# A minibinder along the strands of a staphylococcal SRPBCC protein

The surface we are looking at belongs to an SRPBCC family protein from Staphylococcus. It consists mainly of two strands, rich in both hydrophobic and acidic side chains, with a helical patch beside them. A 74-residue minibinder covered it, laying its first strand between those two.

The target sequence: MEWEIVNLDIEFKVNASVEKVFEAWTEPKIFKQWLYTSKKTNKIAQNQFEINGEWEIVDEREGKTYKATGTYMDIVKPYKLMYSFKMPQFSDLEYIITIEFIDLENETQVKFN

The starting binder: MKVKITIRMRYPKGMSLKQLAEFLMNFFELPVFYFNNVDEIIDEEVEESDGEVRIRRRYKDGDEEVEILRIIRL

Computed backbone of the complex, before any changes:
């Protein structure tokens, strides 16, 4: 008795260029400020930004350590990222996350999935 | 611009989709706070139907539009 595969779709709008948003997701000095953790903590972040490269965020607060880590599986700058994600202190679950950065200036019909 | 995130994962059959969605939202609160300079959720609605969970949020000092989170079983 085991596991199911599920797709989770999240969509939202941001007031920034696609290049800025892609940078915020991939530059450690930026993504450590917001990604997977609270803005109000000091964090260590790194990545080897290449396919098969590892990324990591370590957040320490209230005497506890929170780690998120993964590897890049696909990169199409500045429009797509695909990477694995896990938080080994909580679970052996590994997620595959695909992010698409969509420029809405040339509006098309958009389906929310 | 719009960001679309698709997560493909395995999860335990005993865990409800609502529990999974709530767990994942803690990690995907996401560039709304960062880019739109908002940091407070003032309302949240969670709807669960067969095979789908939707979460809608309203943020202080932002647009009235909300995030929609959908989990669809394969």
């Amino acid at each position: 008795m085991e596991w199911e595969i599920v797709n989770l779709d999240i969509e939202f709008k941001v007031n920034a260029s696609v290049e800025k948003v892609f940078e915020a997701w991939t530059e450690p000095k930026i993504f450590k400020q917001w990604l997977y953790t609270s803005k109000k903590t000091n964090k260590i972040a790194q990545n080897q930004f290449e396919i098969n490269g590892e990324w990591e965020i370590v957040d320490e607060r209230e005497g506890k350590t929170y780690k998120a880590t993964g590897t890049y599986m696909d990169i199409v700058k500045p429009y797509k990222l695909m990477y694995s994600f896990k938080m080994p202190q909580f679970s052996d679950l590994e997620y595959i996350i695909t992010i698409e950065f969509i420029d809405l200036e040339n509006e098309t019909q958009v389906k929310f999935n | 611009m719009k960001v679309k995130i698709t997560i493909r994962m395995r999860y335990p059959k005993g865990m409800s989709l609502k529990q999974l969605a709530e767990f994942l939202m803690n990690f995907f609160e996401l560039p709304v706070f960062y880019f739109n300079n908002v940091d407070e959720i003032i309302d949240e609605e969670v709807e669960e139907s067969d095979g789908e969970v939707r979460i809608r949020r309203r943020y202080k000092d932002g647009d009235e539009e909300v995030e929609i989170l959908r989990i669809i079983r394969l």

Every structure and every effect on binding here was computed, and none was measured. Each design was made from, and compared with, the best so far, which I will call the parent sequence. Mutations always belong to the binder, and the residues they touch to the target.

## The binder's loop and first strand

We begin with p.Phe27Val and p.Phe35Glu. Phe27 had rested on the target's Met87, and Phe35 on Val14, Ala16, Val21 and Ala24. The pair was predicted to impair binding and was dropped. No reliable pose emerged, but losing two rings and bringing a charge to a nonpolar patch were plausible costs.

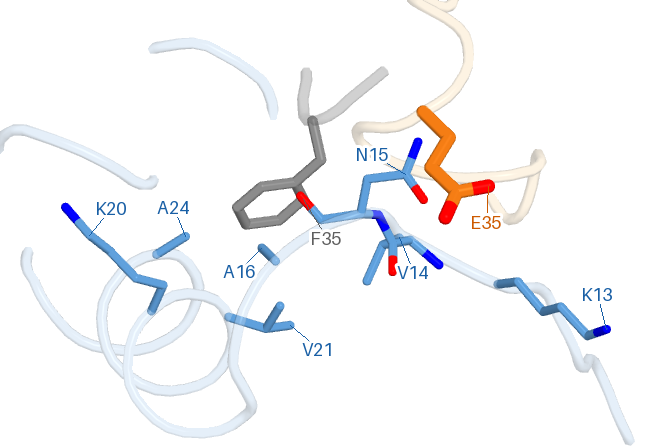
The p.Phe35Glu mutation, overlaid on the parent pose near target Val14, Val21 and Ala24, with the old side chain gray, the new one orange and the target blue. The close-ups each come from a single predicted structure, whose polar contacts are dashed; the text counts only contacts that most of the models share.

The second design combined p.Val3Leu, p.Ile5Arg, p.Phe28Leu and p.Leu74Phe. Val3 had touched the target's Phe12 and Trp25, Ile5 its Trp25 and Ile99, Phe28 its Tyr36 and Ile97, and Leu74 its Asn7. Predicted binding was severely impaired, and the parent sequence stayed. The model could not place this binder with confidence. I suspect the arginine, since burying a charge among hydrophobic side chains is expensive.

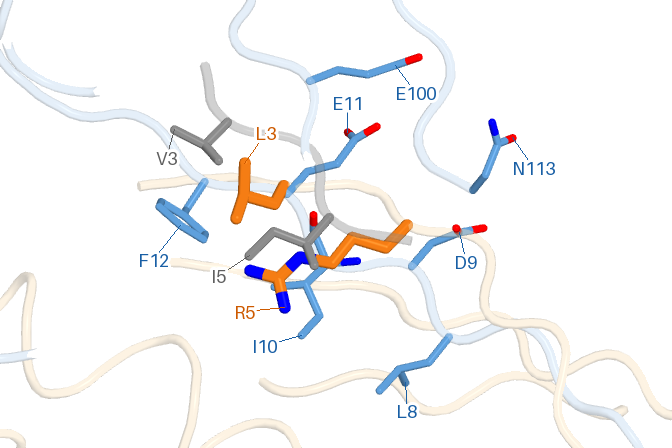
Mutations p.Ile5Arg and p.Val3Leu, overlaid on the parent pose near target Ile10 and Phe12.

Next came p.Lys4Pro and p.Pro31Glu. Lys4 had lain against the target's Glu11 and made a backbone hydrogen bond with Glu100, while Pro31 sat among Phe12, Trp25 and Trp34. These mutations were predicted to impair binding greatly and were discarded. The pose was uncertain. Proline lacks the amide hydrogen that strand pairing can require, and glutamate probably suited the aromatic cluster poorly.

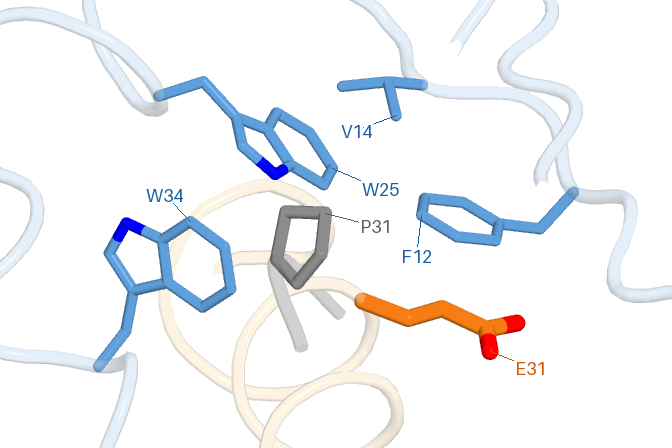
The p.Pro31Glu mutation with target Phe12, Trp25 and Trp34.

The fourth design carried p.Arg10Pro and p.Asn36Phe. Arg10 had leaned on the target's Trp3, and Asn36 had hydrogen-bonded to the backbone of Asn15. Here the prediction was a large improvement in binding, and this became the parent sequence. Pro10 touched both Trp3 and Ile5, whereas Phe36 only grazed Lys13 and Val14. With no backbone hydrogen bond to the target to lose here, proline may have stiffened the strand cheaply, though neither mutation was tested alone.

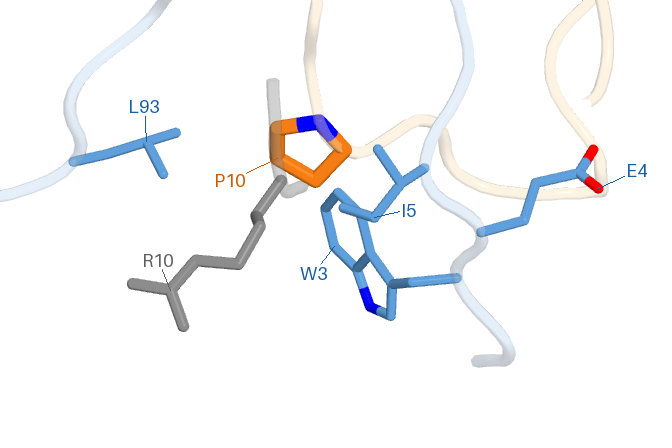
The p.Arg10Pro mutation beside target Trp3 and Ile5.

Then we had p.Met9Leu, p.Pro31Arg, p.Arg73Gln and p.Leu74His. Met9 had contacted the target's Leu8 and Tyr95, Pro31 the aromatic cluster, and Leu74 Ile5; Arg73 had formed a salt bridge with Glu4. The set was predicted to impair binding heavily and was not kept. Leu9 touched Val6 and Tyr95, and His74 met Asn7. Gln73 lost the salt bridge, and Arg31 left the aromatics for Thr37, suggesting again that their cluster disfavored a charge.

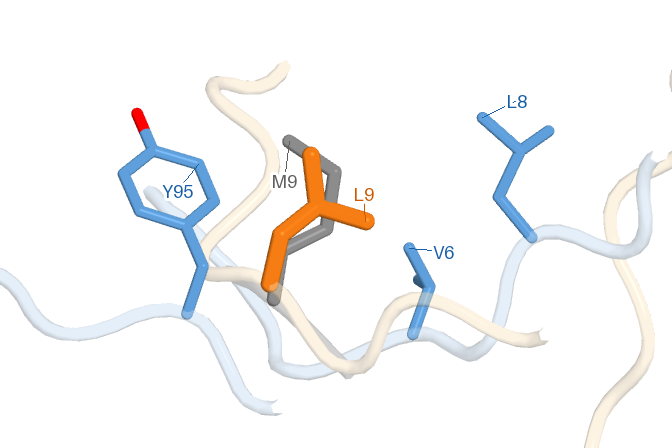
The p.Met9Leu mutation with target Val6, Leu8 and Tyr95.

In the sixth design, p.Ile7Tyr replaced a side chain nestled against the target's Leu8, Tyr95 and Ile97, and p.Pro10Ile replaced the ring on Trp3 and Ile5. Impaired binding was predicted, so the parent sequence stood. Tyr7 exchanged Tyr95 for Ile10, and the binder's new Ile10 touched Trp3 and Leu93. Both still made contacts, so the cause was unclear; losing proline's rigidity was one possibility.

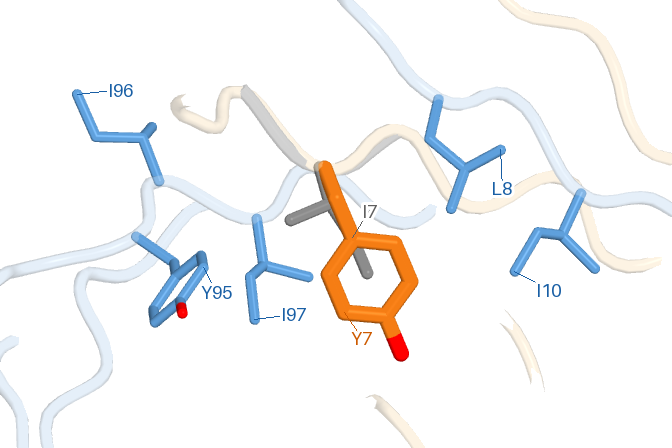
The p.Ile7Tyr mutation among target Leu8, Ile10, Tyr95 and Ile97.

The seventh paired p.Pro10Val, at that same Trp3 and Ile5 contact, with p.Val66Met, where valine had merely brushed the target's Glu11, Phe12 and Lys13. It was predicted to impair binding sharply and was set aside. There was no trustworthy pose to inspect. Valine ordinarily suits a strand, so proline's particular shape may have mattered, although the methionine could also have been responsible.

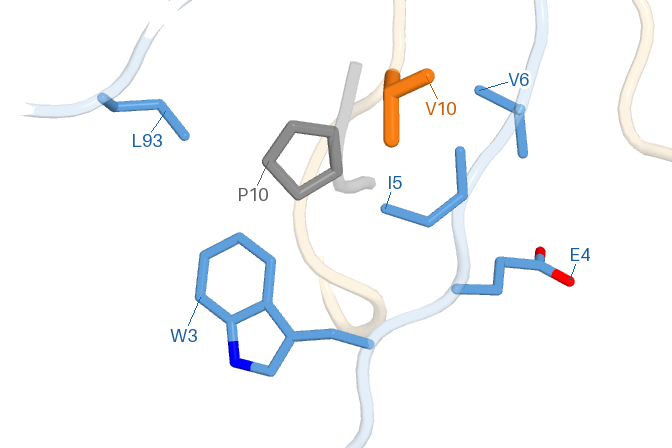
The p.Pro10Val mutation, overlaid on the parent pose near target Trp3, Ile5 and Leu93.

## The two ends of the first strand

Now consider p.Met1Tyr and p.Lys13Glu. Met1 had tucked against the target's Val14, Val18, Val21 and Phe101, and the binder's Lys13 had made a salt bridge with Glu2. Together they were predicted to impair binding substantially, and neither was retained. Tyr1 kept Val18 but otherwise shifted toward Ser17, Ile102 and Asp103, perhaps too rigid for methionine's pocket. Glu13 faced Glu2, presumably turning attraction into repulsion.

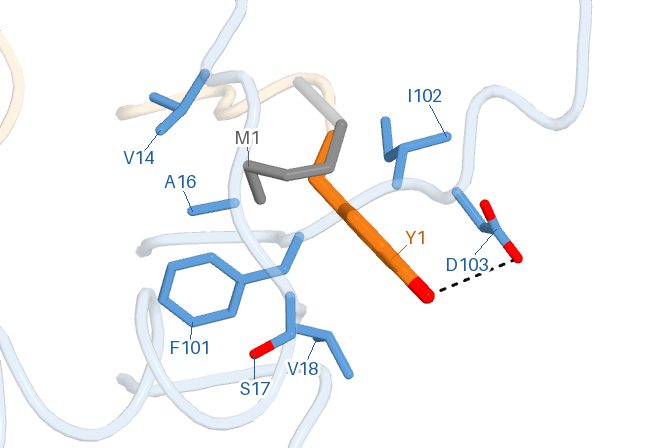
The p.Met1Tyr mutation with target Val14, Ser17, Val18, Phe101 and Ile102.

The ninth design brought p.Lys2Tyr, p.Lys4Glu, p.Ile5Ser and p.Ile72Met. Lys2 had touched the target's Glu11, Ile102 and Leu104, and Ile5 its Trp25 and Ile99; Lys4 and Ile72 had backbone bonds with Glu100 and Asn7, respectively. The calculation pointed to badly impaired binding, leaving the parent sequence in place. No dependable pose was found. Serine probably left hydrophobic space unfilled, while glutamate added negative charge near acidic strands.

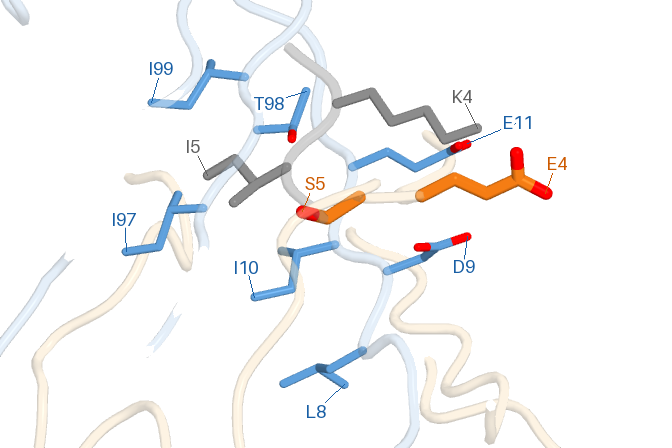
Mutations p.Ile5Ser and p.Lys4Glu, overlaid on the parent pose near target Ile10, Glu11 and Ile99.

After that came p.Lys2Phe, p.Pro10Ile, p.Phe36Leu and p.Arg70Asn. Lys2 and Pro10 had the contacts we just saw, Phe36 skimmed the target's Lys13 and Val14, and Arg70 paired with Asp9 through its backbone and with Glu11 through a salt bridge. This combination was predicted to impair binding greatly and was abandoned. Without a credible pose, I can only suggest that losing the proline and two positive charges near Glu11 contributed.

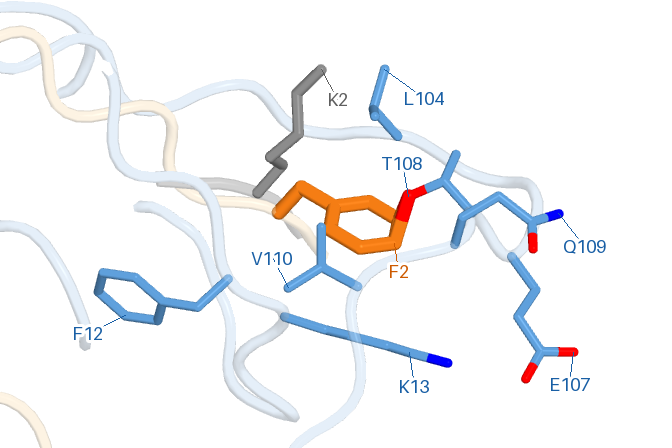
The p.Lys2Phe mutation near target Phe12, Lys13 and Leu104.

The eleventh design joined p.Met1Arg, p.Leu20Ala, p.Ile71Ala and p.Ile72Leu. Met1 had filled its hydrophobic pocket, Leu20 and Ile71 had both covered the target's Leu8, Ile71 also reaching Val6, and Ile72 had backbone-bonded to Asn7. A major impairment of binding was predicted, and the parent sequence remained. The placement was unresolved, but arginine likely suited the pocket poorly, and the alanines may have uncovered Leu8.

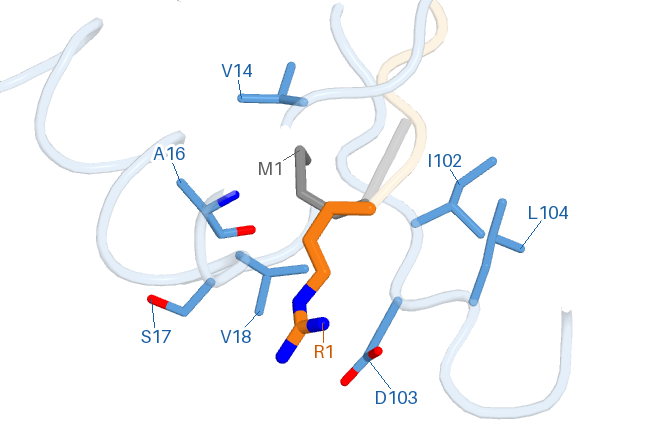
The p.Met1Arg mutation near target Val14, Val18 and Ile102.

## The first and fourth strands and their neighbors

With p.Tyr11Val and p.Leu69Val, two side chains shrank. Tyr11 had touched the target's Val6 and backbone-bonded to Glu4, and Leu69 had lain on Leu8 and Ile10. This was predicted to improve binding, giving us a new parent sequence. Val11 preserved both interactions, while Val69 made only glancing contact with Glu11, Phe12 and Lys13. The contacts did not explain the gain, though valine's preference for strands may have helped.

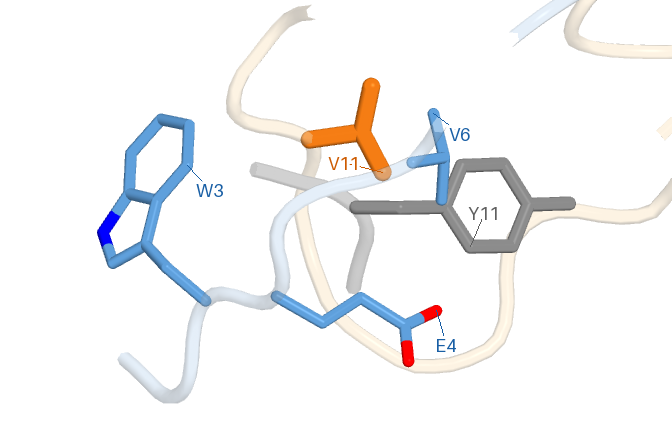
The p.Tyr11Val mutation beside target Trp3, Glu4 and Val6.

The thirteenth design introduced p.Lys2Glu and p.Glu29Ala. Lys2 had by then rested on the target's Lys13, Ile102 and Leu104, while Glu29 scarcely reached Trp34 and Ser38. Binding was predicted to be strongly impaired, and both mutations were dropped. Ala29 still grazed Trp34. The binder's Glu2 kept its backbone bond with Ile102 but sat close to the target's Glu11, making repulsion a likely contributor.

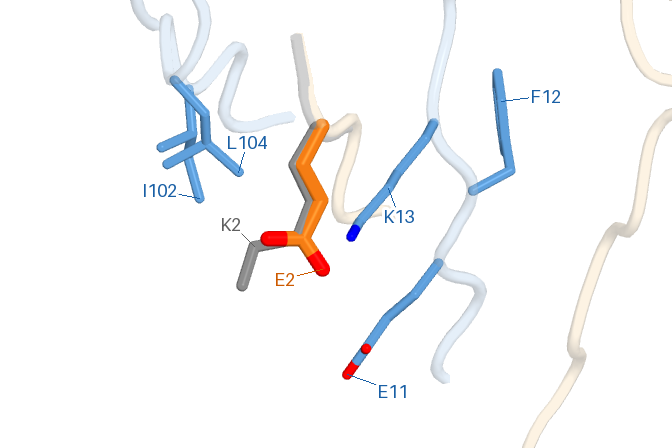
The p.Lys2Glu mutation with target Glu11, Lys13, Ile102 and Leu104.

Next were p.Lys4Met, p.Leu17Asp, p.Leu30Thr and p.Ile68Met. Lys4 had touched the target's Ile102, Leu17 had lightly brushed Leu8, and Leu30 and Ile68 had both pressed on Phe12. The four were predicted to impair binding and were not carried forward. Met4 and Thr30 kept their partners, Asp17 had no stable contact, and Met68 traded Phe12 for a backbone bond with Glu11. Thinner hydrophobic cover on Phe12 may have been the cost.

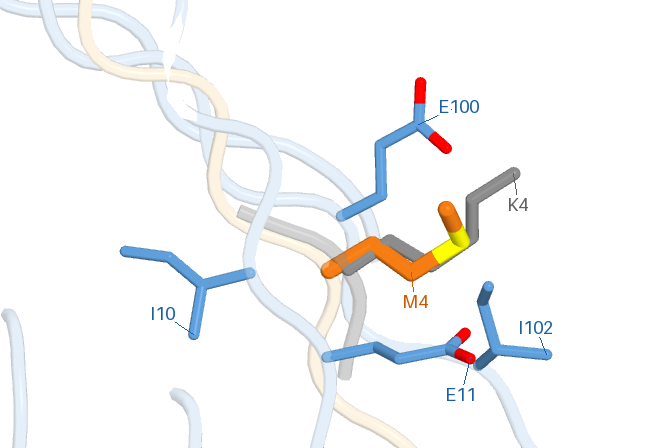
The p.Lys4Met mutation near target Glu11, Glu100 and Ile102.

The fifteenth design comprised p.Thr6Ser, p.Glu65Val, p.Arg70Glu and p.Leu74Gln. Thr6 had touched the target's Asn7 and hydrogen-bonded to Asp9 and Thr98. Glu65 had no lasting partner, Arg70 now lay on Ile10 and Phe12, and Leu74 on Val6 and Leu8. The prediction was improved binding, so this became the parent sequence. Ser6 retained both hydrogen bonds, Val65 stayed clear, Glu70 hardly met the target, and Gln74 kept Leu8. Elsewhere, the binder's Lys13 gained Glu4 and Phe35 gained Phe12, but no contact clearly accounted for the result.

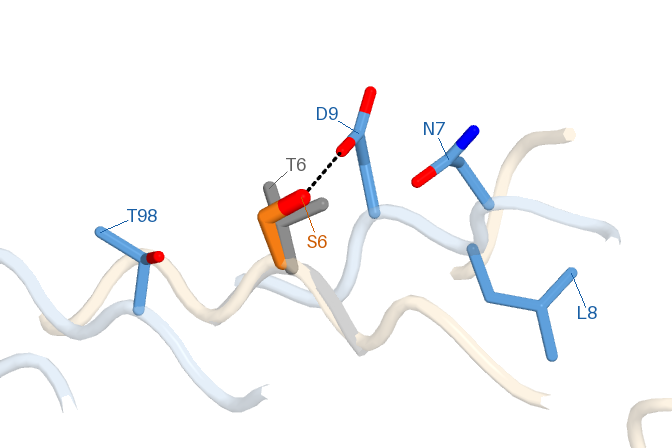
The p.Thr6Ser mutation with target Asn7, Asp9 and Thr98.

Then came p.Val3Glu, p.Leu30Ile, p.Val69Phe and p.Glu70Ile. Val3 and Leu30 had both contacted the target's Phe12, which Val69 and Glu70 only skirted. These mutations were predicted to impair binding severely and were left behind. The model settled on no convincing pose. A carboxylate against Phe12 was a plausible culprit, though it was not tested separately.

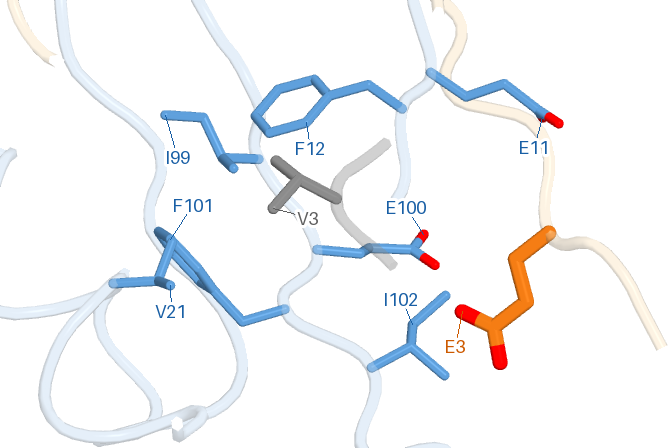
The p.Val3Glu mutation, overlaid on the parent pose near target Phe12, Val21 and Phe101.

## The whole interface

The best design overall was the fifteenth, carrying p.Thr6Ser, p.Arg10Pro, p.Tyr11Val, p.Asn36Phe, p.Glu65Val, p.Leu69Val, p.Arg70Glu and p.Leu74Gln. Its interface was modelled with confidence, and it was predicted to improve binding greatly over the start.

The final sequence: MKVKISIRMPVPKGMSLKQLAEFLMNFFELPVFYFFNVDEIIDEEVEESDGEVRIRRRYKDGDEVVEIVEIIRQ

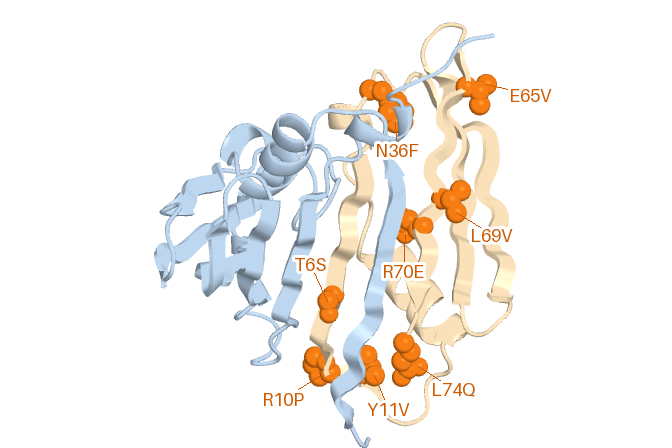
The final complex, with the target pale blue, the binder pale orange and the side chains that differ from the start as orange spheres.

So what did this target want? Mutations always came in groups, so the lessons for single positions remain inferences. The predictions favored a first strand paired along its backbone on both sides, with the target's Glu2 to Val14 and Ile96 to Ile102. Its alternating hydrophobic side chains carried the interface: flexible Met1 in the Val14, Val18, Val21 and Phe101 pocket, Val3 on Phe12, Ile5 on Ile99, Ile7 on Ile97, and Met9 on Tyr95. The binder's Leu30, Pro31 and Phe35 covered the neighboring aromatic and helical patch.

The predictions also favored proline at binder position 10, valine at 11, a hydroxyl at 6 for the target's Asp9, and lysines at 2, 4 and 13 near target glutamates. They argued against charges at binder positions 1, 3, 5, 31 and 35, glutamate in place of those lysines, and proline where the backbone had to pair with the target.